Scientist: The target is prefoldin subunit 4 from Tremellomycetes, possibly one domain of it: MSLVNEADGIEVAWEDQQKINTFSKLNNRLGDLRDQLKVKEDEKEYYDDLQMELELSDAKTIMYKIGEAFFDLPLPTAKKQLRTDLKRYDGEISELKERCDECEHGMQDLKVQLADPRYAKFGKQINLETGPD

The starting binder is an antibody Fv, numbered sequentially along each chain: VH: EVQLQESGPSLVKPSQTLSLTCSVTGDSITRSYWSWIRKFPGNKLEYMGYISNDGVPRYHPSLKSRISITRDTSKNQHYLQLSSVTTEDTATYYCANNRGEYWGEGTLVTVSA VL: DIVLTQSPATLSVTPGDSVSLSCRASQSVFLMLHWYQQKSHESPRLLIKYAFLLESGIPSRFSGSGSGTDFTLSINSVETEDFGMYFCQQKYEYPSTFGGGTKLEIK

Structure prediction before any mutation:
């Protein structure tokens, strides 16, 4: 029995199962990406707070975090490094958001096709949710 | 219907800055990610970078020192600038939404003395 | 960068033939592999998303398969409007990259 020569029902069932499986795989990836995004956003908070501190500071030097260590940097040097680090974090966060967006749109496309009467022979009662749980 | 159109000079001299505009109609540029892609002679495509829905750009590492992608939300346009061009930058330049659903017509930019 | 290798570089066929175009990634791109068609003097046209999902308005004679590193675009019964270039694109890892393309031409 060849899948190419299968009755339409078998091909439709396989195609619907493939869409459901892909939705699940994208949802798992989305969860992982969201966890990574939260980590980066939390790390950026330090630099956001420091930017606010530098705007108010009259000090000649400031303790600046590089990796896991702190350094006492001249204020002009710290401001330059902060602009560089914030730009890097913004780019990394933007990339993670783009990857999340890719997964979310793929999942929405699959959901729309599974709900379409022309394609949704077997999946009318299947609930495909992306919620927190 | 979303439509994109590239515009800018078709001839740029070496060492100058290539500047292109992508005009978007049918949707706000603040709702999507927008990309620049170029096609070299010989049909090689290169993804150059994007600008996010929040206006944050990200660039191909090989172009990072020379590329700038910006936007003007009031004109619903985004822009590509590529500095210090050489003849190797001769290509057809496209703007597109980052999902690849909508592409501009493309504009050939020739870098020649 | 993830390198996508498309083969063959050129595929010469007669209308009515069925064909398969290959895209191989240098490392896993999961399902984040998309296929485009580009005819002469036209912009790229998105055909297939996430390895297998047809874009709206694309004829059902196009299909995609694969995951990870090995992907295939199939055209069942090639029509005259199908001749042109075909590119794969990965969006798994930044920067996004394209394959070198396969030219589908009339025999």
């Amino acid at each position: 029995m060849s899948l190419v020569n299968e009755a339409d029902g078998i091909e439709v069932a396989w195609e619907d199962q493939q869409k459901i499986n892909t939705f699940s795989k994208l949802n798992n990836r989305l969860g992982d990406l969201r966890d990574q995004l939260k980590v980066k956003e939390d790390e950026k908070e330090y630099y956001d707070d420091l930017q606010m501190e530098l705007e108010l500071s009259d000090a000649k030097t400031i303790m600046y975090k590089i990796g896991e260590a702190f350094f006492d940097l001249p204020l002009p040097t710290a401001k330059k490094q902060l602009r560089t680090d914030l730009k890097r974090y913004d780019g990394e966060i933007s990339e993670l958001k783009e990857r999340c967006d890719e997964c979310e749109h793929g999942m929405q496309d699959l959901k729309v096709q599974l709900a379409d009467p022309r394609y949704a022979k077997f999946g009318k009662q299947i609930n495909l949710e992306t919620g927190p749980d | 219907e979303v439509q994109l159109q590239e515009s800018g000079p078709s001839l740029v001299k070496p060492s100058q800055t290539l500047s292109l505009t992508c005009s978007v109609t049918g949707d706000s540029i603040t709702r999507s990610y927008w990309s620049w892609i170029r096609k070299f002679p010989g049909n090689k495509l290169e993804y150059m970078g994007y600008i996010s829905n929040d206006g944050v750009p990200r660039y191909h590492p090989s172009l990072k020192s020379r590329i700038s992608i910006t936007r003007d939300t009031s004109k619903n346009q985004h822009y590509l600038q590529l500095s210090s061009v050489t003849t190797e930058d001769t290509a057809t330049y496209y703007c597109a939404n980052n999902r690849g659903e909508y592409w501009g017509e493309g504009t050939l930019v020739t870098v020649s003395a | 960068d993830i390198v996508l290798t498309q083969s063959p570089a050129t595929l010469s066929v007669t209308p009515g033939d069925s064909v398969s175009l290959s895209c191989r990634a240098s490392q896993s791109v999961f399902l984040m592999l998309h296929w485009y068609q580009q005819k002469s003097h036209e912009s790229p046209r998105l055909l297939i998303k996430y390895a297998f999902l047809l874009e709206s308005g694309i004829p059902s004679r196009f299909s995609g398969s694969g995951s990870g590193t090995d992907f295939t675009l199939s055209i069942n019964s090639v029509e005259t409007e199908d001749f042109g270039m075909y590119f794969c694109q990965q969006k798994y890892e930044y920067p996004s990259t394209f394959g070198g393309g396969t030219k589908l031409e009339i025999k």

How does it sit?

Colleague: Across the target's helices. The heavy chain covers Asp90 to His105, while the light chain reaches from Glu95 to Gln113 and over to Gln18 through Arg29. Every structure and binding outcome here is computed, not measured. I'll label binder residues by chain; unlabelled ones are the target's.

Scientist: The first candidate changes heavy-chain tyrosine 33 to histidine and light-chain phenylalanine 52 to tyrosine. The tyrosine rests on Glu98, the phenylalanine on Gln18, Lys19 and Thr22. Would ordering it give me a better binder?

Colleague: No, a far worse one is predicted. The histidine keeps Glu98 and hydrogen-bonds to Asp101, but the new tyrosine touches only Gln18. Its hydroxyl may fit that patch poorly, though either change could be responsible.

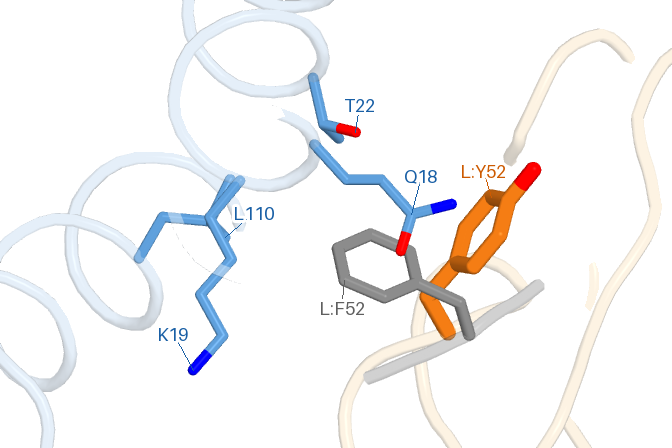
Light-chain phenylalanine 52 to tyrosine near Gln18, Lys19 and Thr22, with the old side chain gray, the new one orange and target residues blue. Dashes in these pictures mark polar contacts in a single prediction; the discussion ignores those that don't recur across predictions.

Scientist: Rate light-chain phenylalanine 30 to leucine, where the ring lies against Lys25 and Arg29. Does it help, hurt or make no difference?

Colleague: It hurts predicted binding. Leucine only grazes Arg29, and heavy-chain Tyr50 loses its bond to the Ser94 backbone. A broad ring probably covers those long side chains better.

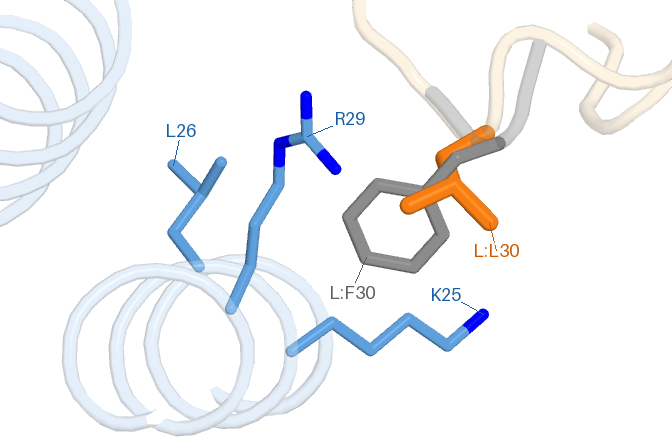
Light-chain phenylalanine 30 to leucine, with Lys25, Leu26 and Arg29.

Scientist: Categorise heavy-chain tyrosine 50 to phenylalanine with light-chain leucine 53 to isoleucine. The tyrosine hydrogen-bonds to Ser94 and the Glu95 backbone; the leucine contacts Leu110 and Gln113.

Colleague: Affinity-neutral, by prediction. Phenylalanine packs against Ser94 and Glu98, isoleucine keeps Leu110, and the heavy-chain Val56 backbone bonds to Ser94. The hydroxyl seems dispensable, but we keep the starting design.

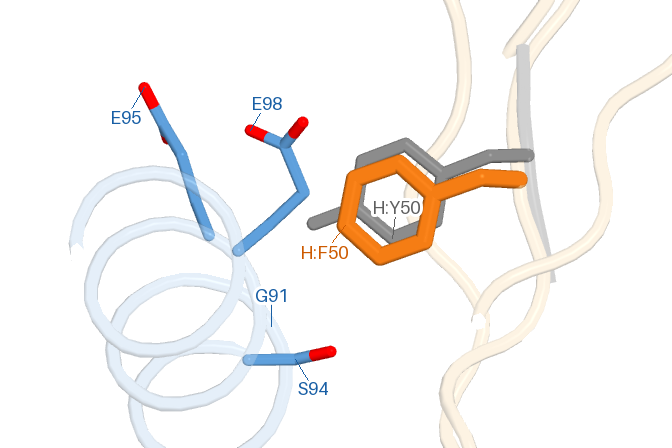
Heavy-chain tyrosine 50 to phenylalanine, with Ser94, Glu95 and Glu98.

Scientist: Heavy-chain Arg58 touches Gly91 and forms a salt bridge with Glu95. Does arginine 58 to tyrosine push affinity up or down?

Colleague: Up, in the model, so this becomes the working design. The tyrosine hardly reaches Glu95 and heavy-chain Tyr50 loses its bonds to Ser94, but light-chain Tyr94 now packs against and hydrogen-bonds to Glu98. The gain may come from neighbours resettling; the new ring's own contacts don't explain it.

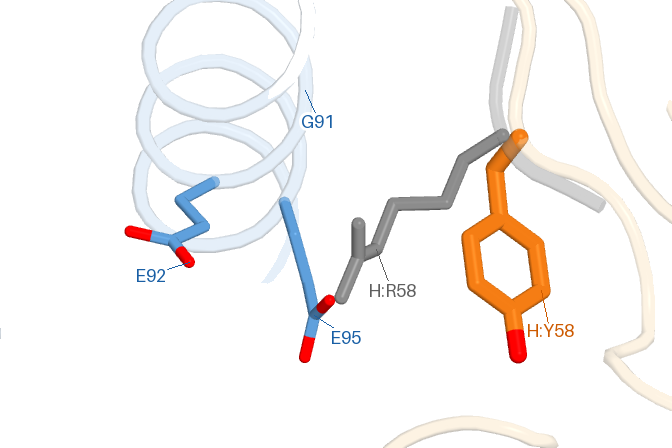
Heavy-chain arginine 58 to tyrosine, with Gly91, Glu92 and Glu95.

Scientist: Take heavy-chain tyrosine 50 to isoleucine and asparagine 98 to lysine. They currently hydrogen-bond to the Glu95 backbone and the target's Glu98, respectively. Which binds more tightly, this candidate or the working design?

Colleague: The working design, by a wide predicted margin. The candidate has no reliable docking arrangement, so there are no contacts to read. Lysine might be too long here despite its complementary charge, but that is conjecture.

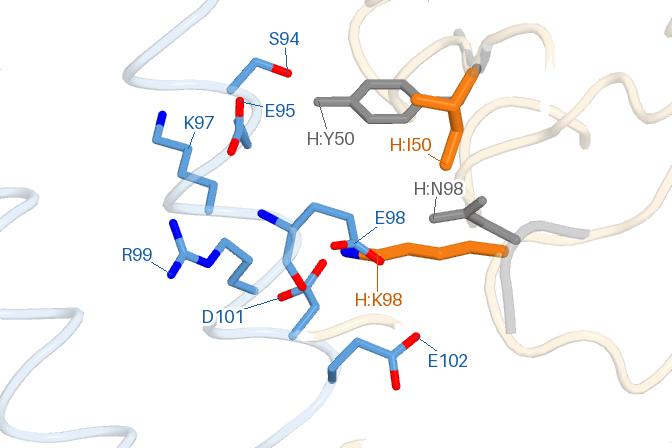
Heavy-chain asparagine 98 to lysine and tyrosine 50 to isoleucine, laid onto the earlier pose near Ser94, Glu95 and Glu98.

Scientist: Would heavy-chain asparagine 98 to histidine with light-chain tyrosine 92 to valine give me a better binder? The asparagine bonds to Glu98. The tyrosine lies against Arg29, and its backbone bonds to the target's Arg29 and Arg99.

Colleague: No, it is expected to be worse. Histidine still bonds to Glu98 and valine preserves the backbone bonds, but the packing on Arg29 goes, as does heavy-chain Tyr33's bond to Ser94. Losing the ring is one plausible cause.

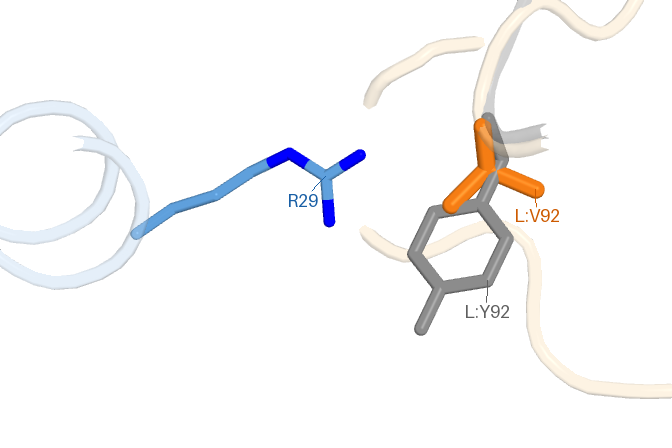
Light-chain tyrosine 92 to valine beside Arg29.

Scientist: How would you rate light-chain phenylalanine 30 to aspartate plus tyrosine 92 to tryptophan? Both rings contact Arg29, and the phenylalanine also covers Lys25.

Colleague: Neutral in the predictions, so neither is kept. Aspartate forms a salt bridge with Lys25, while tryptophan retains the Arg29 packing and the backbone bonds. Some hydrogen bonds elsewhere disappear. Charge pairing may replace the ring at position 30 in a way leucine cannot, although tryptophan could be compensating.

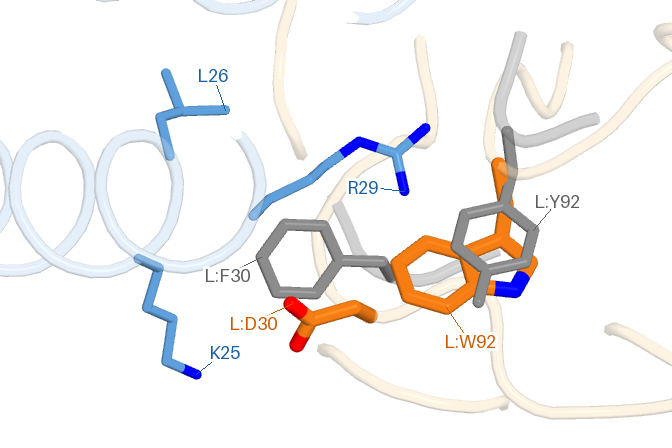
Light-chain tyrosine 92 to tryptophan and phenylalanine 30 to aspartate, with Lys25, Leu26 and Arg29.

Scientist: Categorise heavy-chain tyrosine 33 to methionine with light-chain leucine 53 to phenylalanine. The tyrosine bonds to the Ser94 backbone and rests on Glu98; the leucine touches Leu110.

Colleague: Strongly affinity-reducing, as computed. No trustworthy pose emerges. Methionine lacks the hydroxyl and phenylalanine adds bulk, but this pair can't tell us which matters.

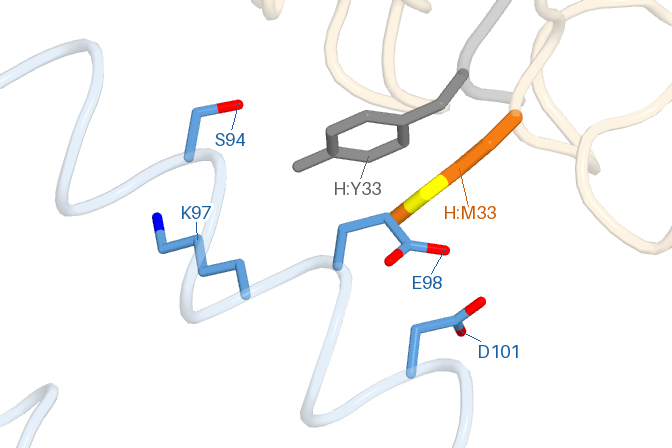
Heavy-chain tyrosine 33 to methionine, with Ser94, Glu98 and Asp101.

Scientist: Light-chain Leu31 contacts Lys25. Does leucine 31 to methionine move affinity up or down?

Colleague: Neither direction, the model suggests. Methionine contacts Thr22 instead, apparently an even trade, and leucine stays.

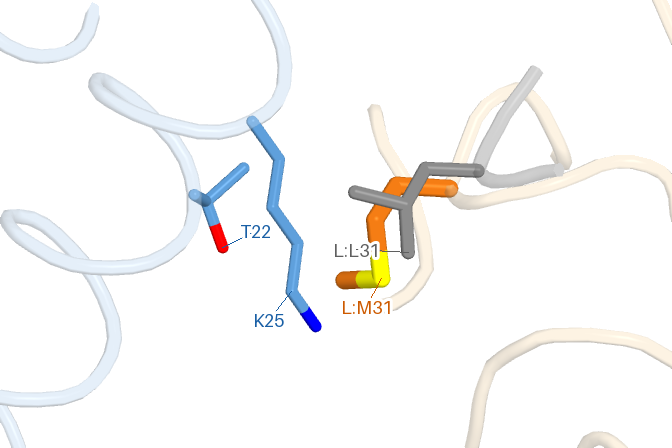
Light-chain leucine 31 to methionine, with Thr22 and Lys25.

Scientist: Compare the working design with heavy-chain asparagine 98 to threonine plus arginine 99 to phenylalanine. The asparagine bonds to Glu98, and the arginine packs against and bonds to His105. Which binds more tightly?

Colleague: The candidate is predicted to, and both changes carry forward. Threonine nestles against Glu98, phenylalanine spreads over Asp101, Glu102 and His105, and heavy-chain Glu101 picks up a hydrogen bond to His105. Even an acidic helix offers carbon atoms for a ring to cover, which may explain it, though the credit can't be divided.

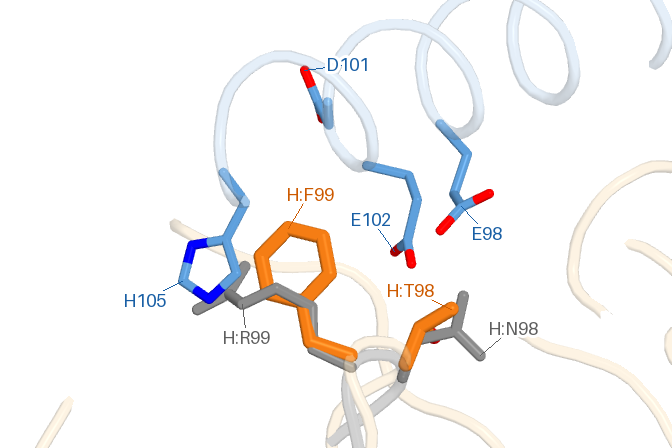
Heavy-chain arginine 99 to phenylalanine and asparagine 98 to threonine, with Glu98, Asp101, Glu102 and His105.

Scientist: Would heavy-chain tyrosine 33 to methionine alone give me a better binder? That tyrosine now bonds to Ser94's side chain and backbone while resting on Glu98.

Colleague: No, a much worse one, by prediction. Methionine gives up both partners and touches Asp101. With the change isolated, the ring and hydroxyl look like an anchor, which also fits the earlier candidates that replace it.

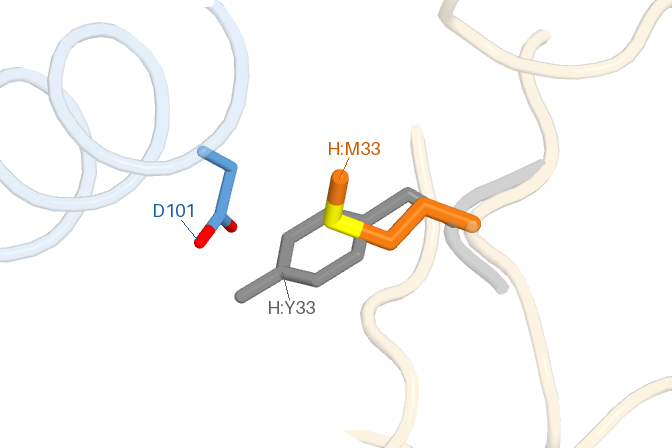
Heavy-chain tyrosine 33 to methionine near Asp101, with the old binder laid onto the new pose.

Scientist: Rate heavy-chain tyrosine 50 to threonine with light-chain tyrosine 50 to leucine. The first bonds to the Glu95 backbone. The second contacts Leu26, Glu102 and Gly106, bonding to the backbone of the latter two.

Colleague: It helps predicted binding, and this becomes the working design. Threonine just brushes Glu98, leucine keeps Leu26 and Gly106, and several hydrogen bonds vanish. However, heavy-chain Tyr58 now lies along Gly91, Ser94 and Glu95. Smaller side chains may let it settle closer, though neither change is tested alone.

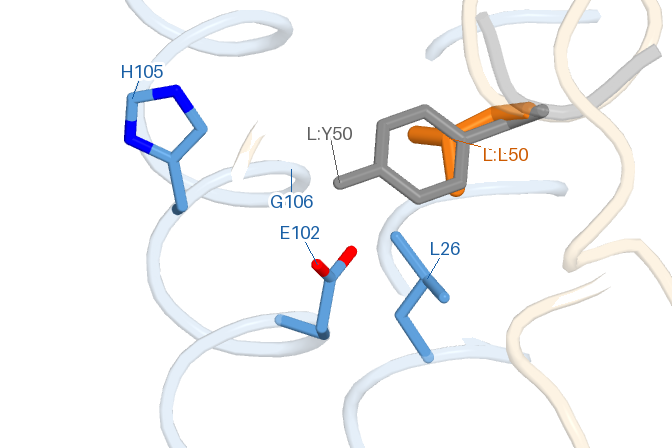
Light-chain tyrosine 50 to leucine, with Leu26, Glu102, His105 and Gly106.

Scientist: Categorise heavy-chain tyrosine 58 to threonine with light-chain leucine 53 to arginine. Besides that stretch of helix, the tyrosine contacts and bonds to Glu98; the leucine covers Leu110 and Gln113.

Colleague: Sharply affinity-reducing, in the model. Threonine bonds to Ser94 and arginine forms a salt bridge with Asp109, but the binder shifts, and heavy-chain Tyr33, Val56 and Thr98 all lose contacts. The new polar links probably can't replace the packing given up.

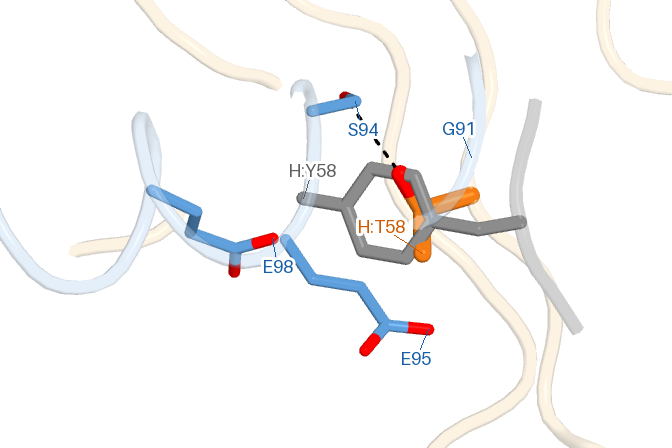
Heavy-chain tyrosine 58 to threonine, with Gly91, Ser94, Glu95 and Glu98.

Scientist: Do heavy-chain phenylalanine 99 to methionine and light-chain phenylalanine 52 to asparagine push affinity up or down? One ring covers Asp101, Glu102 and His105, the other Gln18, Lys19 and Thr22.

Colleague: Far down, as predicted, with no dependable pose. Removing rings from two separate patches may leave too little to hold the binder in place.

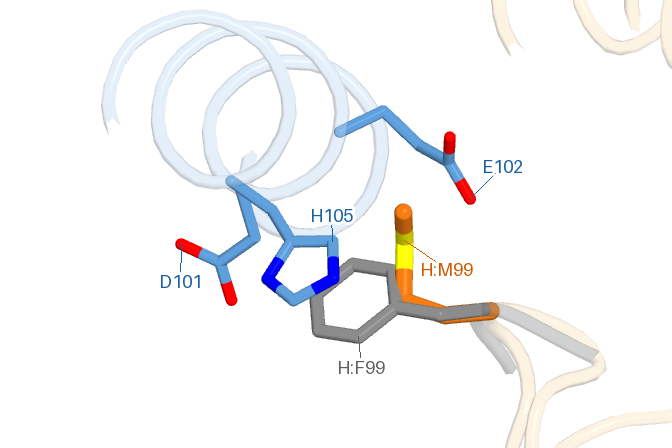
Heavy-chain phenylalanine 99 to methionine, laid onto the earlier pose beside Asp101, Glu102 and His105.

Scientist: Consider heavy-chain valine 56 to histidine with phenylalanine 99 to tryptophan. The valine touches Asp90 and Ser94, and the phenylalanine has those same partners, Asp101, Glu102 and His105. Does this or the working design bind more tightly?

Colleague: The working design is expected to, by a long way. Histidine retains only Asp90, tryptophan loses Asp101, and the binder moves, with light-chain Leu31 leaving Lys25. Either larger side chain might be crowding the interface.

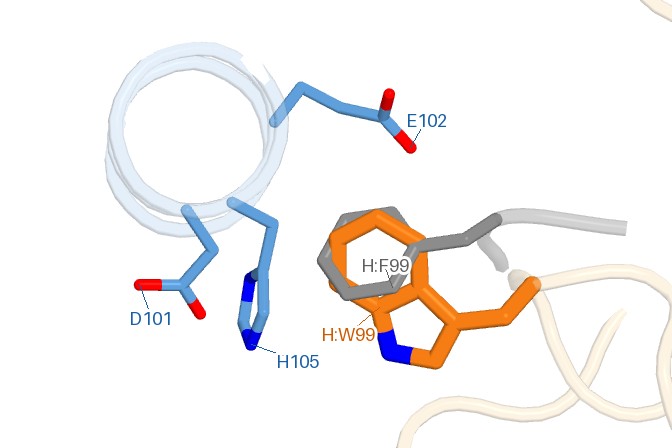
Heavy-chain phenylalanine 99 to tryptophan, with Asp101, Glu102 and His105.

Scientist: Which design comes out best overall?

Colleague: The one with heavy-chain Thr50, Tyr58, Thr98 and Phe99 and light-chain Leu50. It has a confidently modelled interface and is predicted to bind far better than the start: VH: EVQLQESGPSLVKPSQTLSLTCSVTGDSITRSYWSWIRKFPGNKLEYMGTISNDGVPYYHPSLKSRISITRDTSKNQHYLQLSSVTTEDTATYYCANTFGEYWGEGTLVTVSA VL: DIVLTQSPATLSVTPGDSVSLSCRASQSVFLMLHWYQQKSHESPRLLIKLAFLLESGIPSRFSGSGSGTDFTLSINSVETEDFGMYFCQQKYEYPSTFGGGTKLEIK

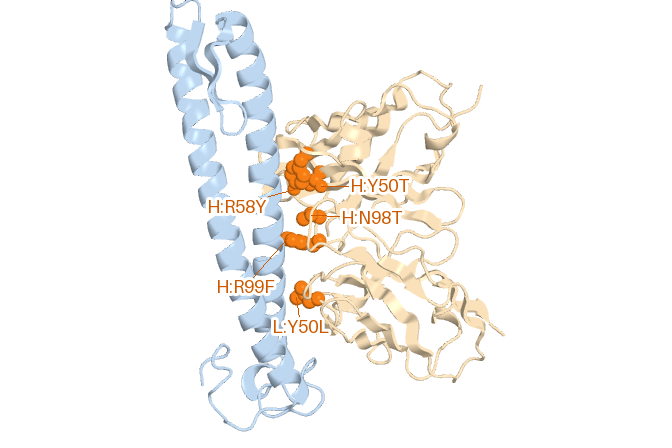
The whole final complex, target pale blue and binder pale orange, with side chains that differ from the start as orange spheres.

Scientist: So what does this target want from a binder?

Colleague: The predictions favor rings laid along its helices: heavy-chain Tyr33 and Tyr58 around Ser94 and Glu98, heavy-chain Phe99 by His105, and light-chain Phe52 over Gln18, Lys19 and Thr22. Tyr33 on the heavy chain has the most direct support. Near Lys25 and Arg29, they favor a ring at light-chain 92 and phenylalanine at light-chain 30, with aspartate tolerated there alongside tryptophan at 92.

Between the rings, they favor compact residues: heavy-chain Thr50, Val56 and Thr98, and light-chain Leu50 and Leu53. Light-chain Lys91 and Lys49 supply salt bridges throughout the move from start to best design, the former to Glu98 and Glu102, the latter to Asp109, though neither is tested.

They argue against stripping those rings, adding bulk at heavy-chain 56 and 99 together, or assuming that an extra salt bridge or hydrogen bond will repay lost packing. Much of this rests on paired changes, so preferences at single positions remain tentative.